The target is a DUF1905 domain-containing protein from Chloroflexota.

Target sequence: MSTTVEKTFVATVQIEGSFIFVALPFSPRQIWGARPRYRVAGTINGIPVSGTLGALQQDYFLRLSKAWLRDSGIEPGTHVTVQLTVISSDT

Starting nanobody, numbered sequentially along the chain: QVQLQESGGGLEQAGDSLRLSCAASGLISEDDGDGWFRQAPGKEREFVAYIISSNGVAYYTNSVKGRFTISRDNAKNTVYLQMNSLKPEDTAVYYCARSDLFGTSSWKEFFDYWGQGTQVTVSS

A model of the two together, with the target as the first chain:
Amino acid sequence: MSTTVEKTFVATVQIEGSFIFVALPFSPRQIWGARPRYRVAGTINGIPVSGTLGALQQDYFLRLSKAWLRDSGIEPGTHVTVQLTVISSDT
Amino acid sequence: QVQLQESGGGLEQAGDSLRLSCAASGLISEDDGDGWFRQAPGKEREFVAYIISSNGVAYYTNSVKGRFTISRDNAKNTVYLQMNSLKPEDTAVYYCARSDLFGTSSWKEFFDYWGQGTQVTVSS
């Protein structure tokens, strides 16, 4: 496996009820292959982030905590630059 | 359990380069991330860069992109921060840190282990 696949994309920090998240505009399966879970790490606006992707219907998203959002200073509803790669820890 | 020791700090002039090293002792998981934070006088500690052990992917805060490069030598269990085109704004104590990259999402608690710090001073 000679290449490390990382994705950079623009997303909006969304809040729906108690859920704070960014949606992925691509299929993790097509980028990182089929996996039981997608553990990812990277940055949002240069701020460190990690987590396990959630899925809803045909979309994937990275959930953010209230603490992360508070400490980031990011205003919900604004565009952010997201950089992510999968962590190979599920083996 | 993990002990981290920074070295390589010093006094530099603007435009100079400096390489920091962080030697780690203790168990290393391929799922770990290693990084650098810095704290200038009177400011909060800020993220600089981190690198994922398993795949070598690196991330940077915006103010250092293109100037700083983080790298890792897994055989030596050592992380490096190459700092080029230094600016007076880079003056800070630089801390090496390690994260197990679990899904705790507060970036201020992203790293679990910390070194003692090394001073970098950049004069104009």

All structures here are computer models, and the outcomes are predictions from scoring their interfaces, not measurements.

## Round 1: K108R + F110W

In the binder's CDR3, Lys108 rests against target Asp71, and Phe110 covers target Pro48, Val49 and Ser50. The variant is far superior by the score and becomes the parent.

Arg108 only grazes Asp71, while Trp110 covers the same stretch as before, plausibly more fully with its larger ring. The salt bridge to target Arg39 also passes from binder Asp31 to Asp32. Neither edit can be credited alone.

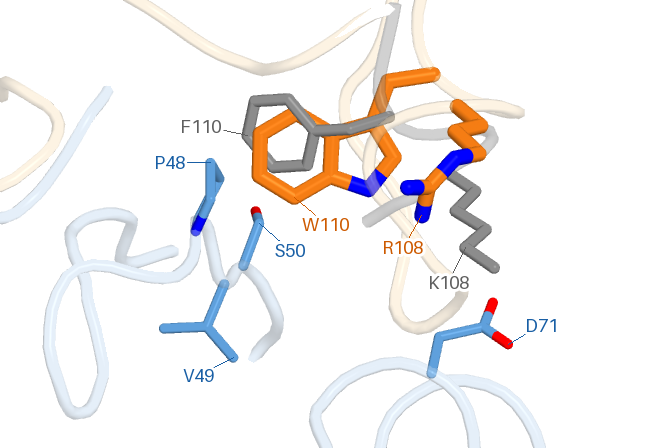
F110W and K108R near target Pro48, Val49, Ser50 and Asp71, with old side chains gray, new ones orange and target residues blue. In every panel, a dashed line is a polar contact in that particular model; only those that persist from model to model count as bonds in the text.

## Round 2: I52L + G103A + S106R

Ile52 in CDR2 contacts target Ile87. In CDR3, Gly103 brushes target Ser50 and Ser106 hydrogen-bonds to target Asp71. By the score, this is far inferior to the parent.

No reliable binding mode emerges. Arginine could pair with Asp71 in principle, but may be too long for a serine's place.

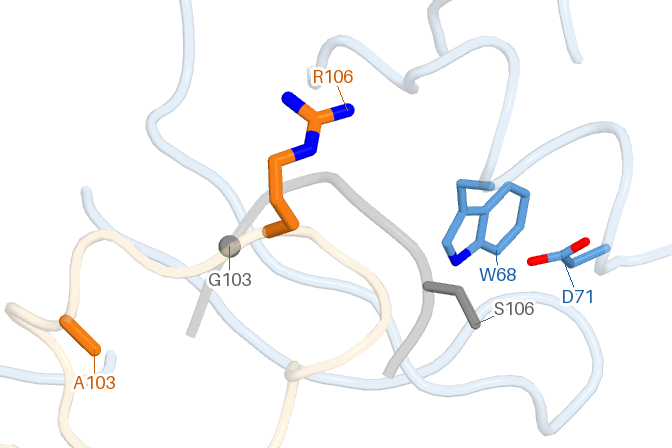
S106R and G103A overlaid on the parent's pose, with target Trp68 and Asp71.

## Round 3: F102A + G103S + W107Y + R108K

Phe102 lies against target Ala41 and Ser50, and Trp107 against target Pro48. Gly103 and Arg108 lightly touch target Ser50 and Asp71, respectively. The score rates the result far inferior.

The model cannot place this binder with confidence, perhaps because shrinking both aromatics removes too much nonpolar surface.

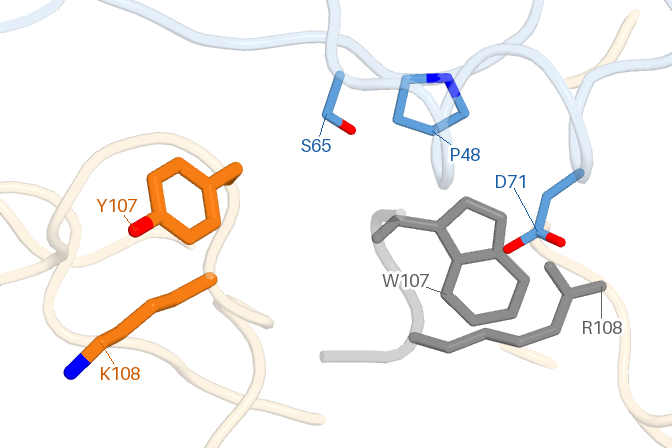
W107Y and R108K overlaid on the parent's pose, with target Pro48, Ser65 and Asp71.

## Round 4: G103N + T104S + W110R

Gly103 skims target Ser50, Thr104 makes a backbone hydrogen bond to target Ser65, and Trp110 spans target Pro48 to Ser50. This combination is far inferior by the score.

Its docking is uncertain. A flexible, charged arginine is probably a poor substitute for a flat ring on this uncharged patch.

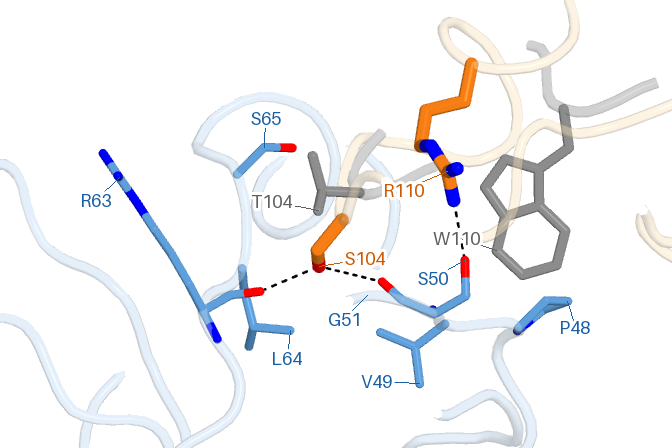
T104S and W110R beside target Pro48, Val49, Ser50 and Ser65.

## Round 5: I52L + S54R + G103N + T104S

Ile52 contacts target Ile87, whose backbone hydrogen-bonds to binder Ser54. Gly103 and Thr104 meet target Ser50 and Ser65. Again the score puts the variant far below the parent.

Leu52 keeps its contact and Arg54 leans on target Ser88, but binder Asn55 loses its hydrogen bonds to target Thr85 and Val86. Asn103 finds no steady partner, and Ser104 just reaches Ser50. Every variant replacing Gly103 has suffered, so the loop may need glycine's flexibility, though other edits confound this.

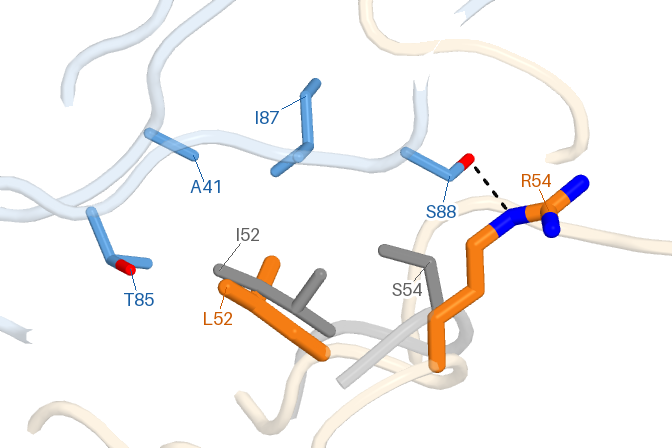
I52L and S54R near target Thr85, Ile87 and Ser88.

## Round 6: Y50F + Y59T + L101F

In CDR2, Tyr50 hydrogen-bonds to the target's Gly42 backbone and contacts its Pro48. Tyr59 bonds to the backbone of target Ala41 and Thr85 while lying across Gly42, Thr43 and Gln83. Leu101 in CDR3 grazes target Arg39. The design comes out far inferior by the score.

No dependable pose is found. Phenylalanine lacks the hydroxyl and threonine lacks the reach, so both backbone anchors are probably lost.

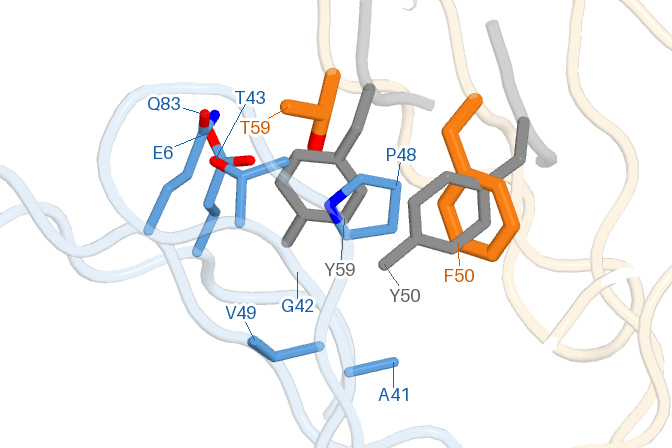
Y59T and Y50F with target Ala41, Gly42, Thr43, Pro48 and Gln83.

## Round 7: I52L + L101F + W110Y

Ile52 sits against target Ile87, Leu101 is marginally in touch with target Arg39, and Trp110 covers target Pro48 to Ser50. Though conservative, the set is far inferior by the score.

The binder has no convincing placement, and the parent's contacts do not reveal which edit is responsible.

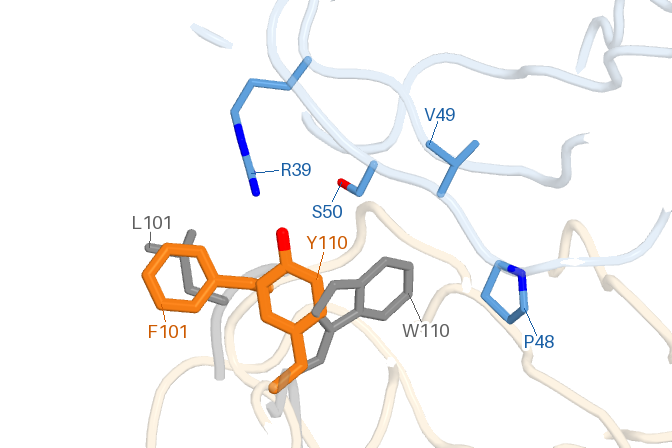
W110Y and L101F overlaid on the parent's pose, with target Arg39, Pro48, Val49 and Ser50.

## Round 8: D32S + Y50L + S54R

Asp32 in CDR1 forms a salt bridge with target Arg39. Tyr50 and Ser54 bond to the target backbone at Gly42 and Ile87. The score finds this variant far inferior.

Ser32 and Leu50 make no lasting target contact, and Arg54 lies along target Ser88 and Ser89. That contact likely cannot repay the lost charge pair and hydrogen bonds.

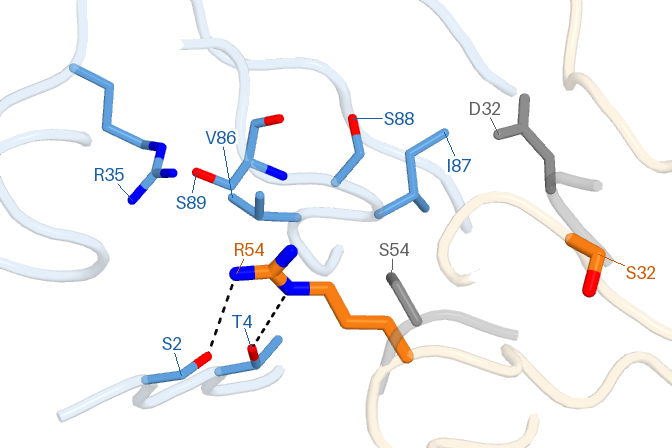
S54R and D32S with target Ile87, Ser88 and Ser89.

## Round 9: V57A + F102Y

Val57 in CDR2 touches target Thr85, and Phe102 rests on target Ala41 and Ser50. The pair proves far inferior by the score.

The modelled complex is unreliable. Either the smaller residue at 57 gives up useful contact, or the added hydroxyl at 102 fits poorly.

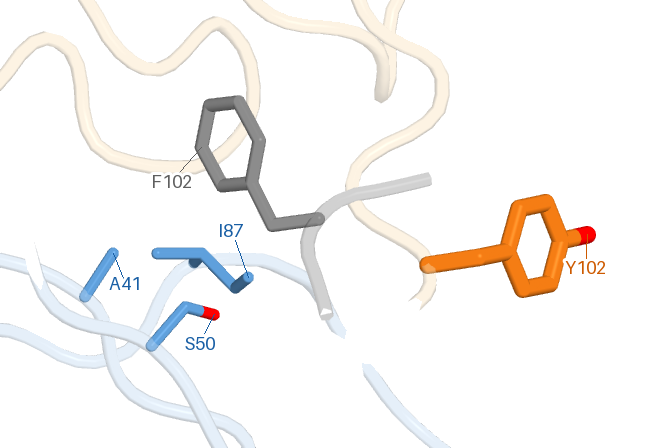
F102Y overlaid on the parent's pose, with target Ala41, Ser50 and Ile87.

## Round 10: Y59T + F102T + W110F

Tyr59 bridges the target backbone at Ala41 and Thr85, Phe102 meets target Ala41 and Ser50, and Trp110 lies over target Pro48 to Ser50. Judged by the score, the result is far inferior.

No trustworthy pose remains. The starting design docked with Phe110, so the rings lost at 59 and 102 are the likelier cause.

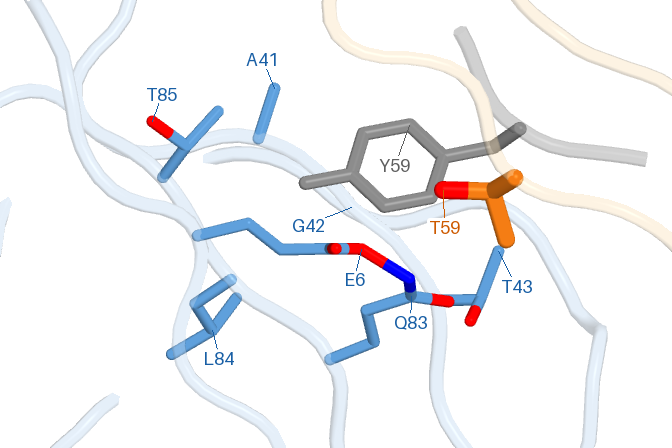
Y59T among target Ala41, Gly42, Thr43, Gln83 and Thr85.

## Round 11: S54V + S99G + S105D + E109G

Ser54 bonds to the target's Ile87 backbone, and Ser105 brushes target Ser65 and Trp68. Ser99 and Glu109, both in CDR3, have no steady target partner. This variant is superior by the score and takes over as parent.

Asp105 settles against Ser65 with a backbone hydrogen bond, while Val54 only skims target Ile87 and Ser88. Binder Leu101 gains a backbone bond to target Ser50, and framework Lys65 bonds to target Gln83. Binder Asp31 takes back the salt bridge, and Asn55 loses its bonds to target Thr85 and Val86. The glycines make no steady contact but may help CDR3 settle.

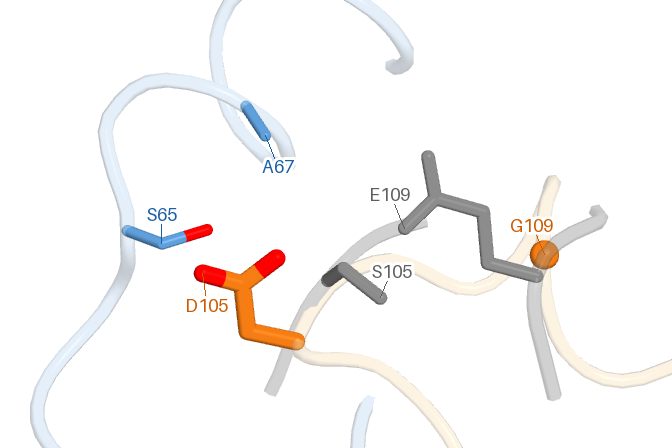
S105D and E109G with target Ser65 and Ala67.

## Round 12: Y50W + Y59S + S106Y + R108L

Both tyrosines hold the target backbone, with Tyr59 now also bonding to target Glu6. Ser106 hydrogen-bonds to target Asp71, and Arg108 forms a salt bridge with it. Against the new parent, this is far inferior by the score.

The model settles on no clear pose, plausibly because the edits disturb both the backbone anchors and the polar partners of Asp71.

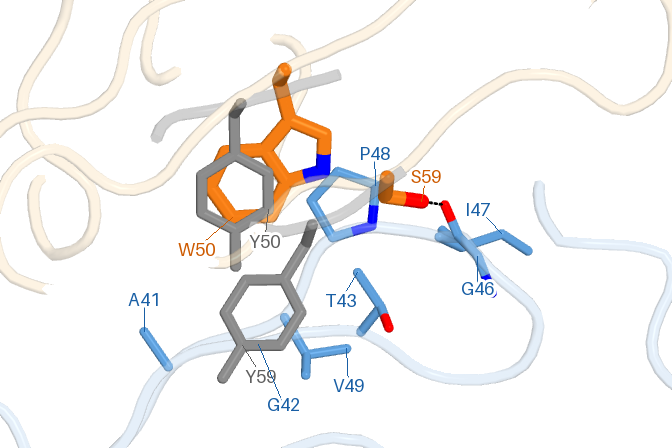
Y59S and Y50W with target Ala41, Gly42, Thr43 and Pro48.

## Round 13: D32T + V57A

Asp32 now has no steady target contact, while Val57 touches target Thr4 and Thr85. The score is essentially unchanged, and the parent stays.

Thr32 remains unengaged and Ala57 only grazes Thr85. This tolerance points to F102Y as the trouble in round 9, although the parent differed there.

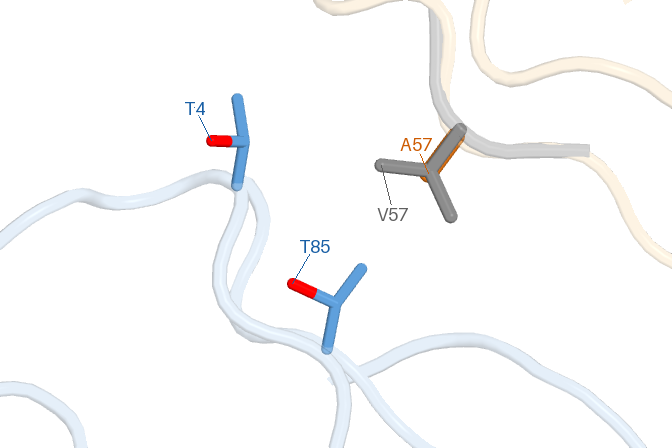
V57A beside target Thr4 and Thr85.

## Round 14: Y50S + Y59N + L101F + F102N

Tyr50 and Tyr59 grip the target backbone around Gly42, and Leu101's backbone bonds to target Ser50. Phe102 nestles among target Arg39, Ser50, Gly51 and Ile87. The score ranks the variant far inferior.

Its placement is unresolved. Small polar side chains probably cannot fill the space these rings occupy.

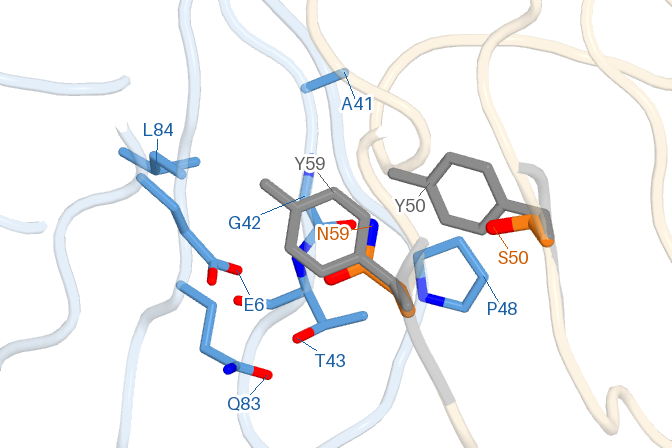
Y59N and Y50S overlaid on the parent's pose, with target Ala41, Gly42, Thr43 and Pro48.

## Round 15: I28T + S53V + T104S

Ile28 in CDR1, Ser53 in CDR2 and Thr104 in CDR3 all lack steady target contacts. The variant is superior by the score and is carried forward.

The new residues do not engage the target either. Binder Asn55 regains its bond to the target's Val86 backbone, while Tyr59 loses its bond to target Glu6. The contacts do not really explain the gain, which may come from loop shape.

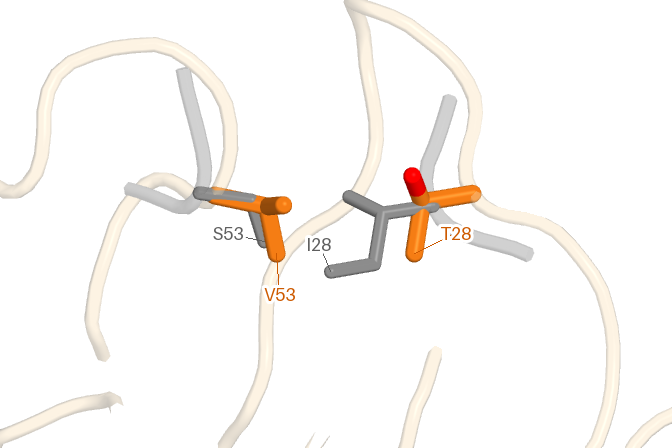
I28T and S53V, with no target residue close enough to draw.

## Round 16: D31G + Y59F + W107R + R108Y

Asp31 pairs with target Arg39, and Tyr59 holds the target backbone. Trp107 lies among target Ile47, Pro48, Trp68 and Asp71 and bonds to Ser72, while Arg108 leans on Asp71. By the score, the design is far inferior.

No credible pose appears. Removing a salt bridge, a hydroxyl and a large hydrophobic ring together likely costs too much.

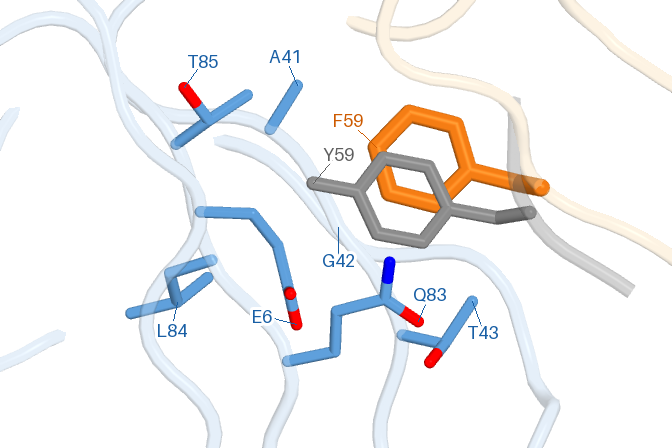
Y59F with target Ala41, Gly42, Thr43, Gln83 and Thr85.

## What the target wants

The best design comes from round 15, carries the edits of rounds 1, 11 and 15, and is far superior to the start by the score.

Final sequence: QVQLQESGGGLEQAGDSLRLSCAASGLTSEDDGDGWFRQAPGKEREFVAYIIVVNGVAYYTNSVKGRFTISRDNAKNTVYLQMNSLKPEDTAVYYCARGDLFGSDSWRGWFDYWGQGTQVTVSS

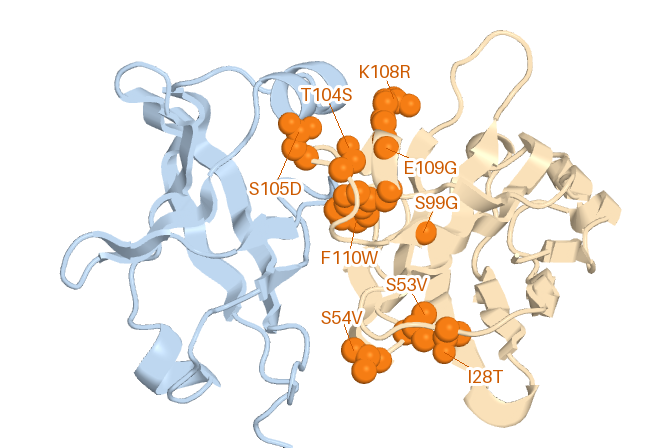
The final complex, with the target pale blue, the binder pale orange and side chains that differ from the start as orange spheres.

The predictions favor an aromatic core on the binder. Tyr50 and Tyr59 supply rings and hydrogen bonds to the target backbone at Gly42, Ala41 and Thr85. Phe102 sits between target Arg39, Ser50 and Ile87, while Trp107 and Trp110 cover the target's Ile47 to Ser50 stretch and Trp68.

Around that core, they favor an acidic CDR1 residue facing target Arg39, a small hydrogen-bonding side chain at 106 for target Asp71, and Arg108 beside it. Binder positions 32, 57 and 104 appear more forgiving.

Avoid replacing the core aromatics, even with close relatives. Replacing Gly103, or introducing I52L, S54R or L101F, also appears only in far inferior designs. Since every round combined edits, these are patterns in the predictions rather than isolated effects.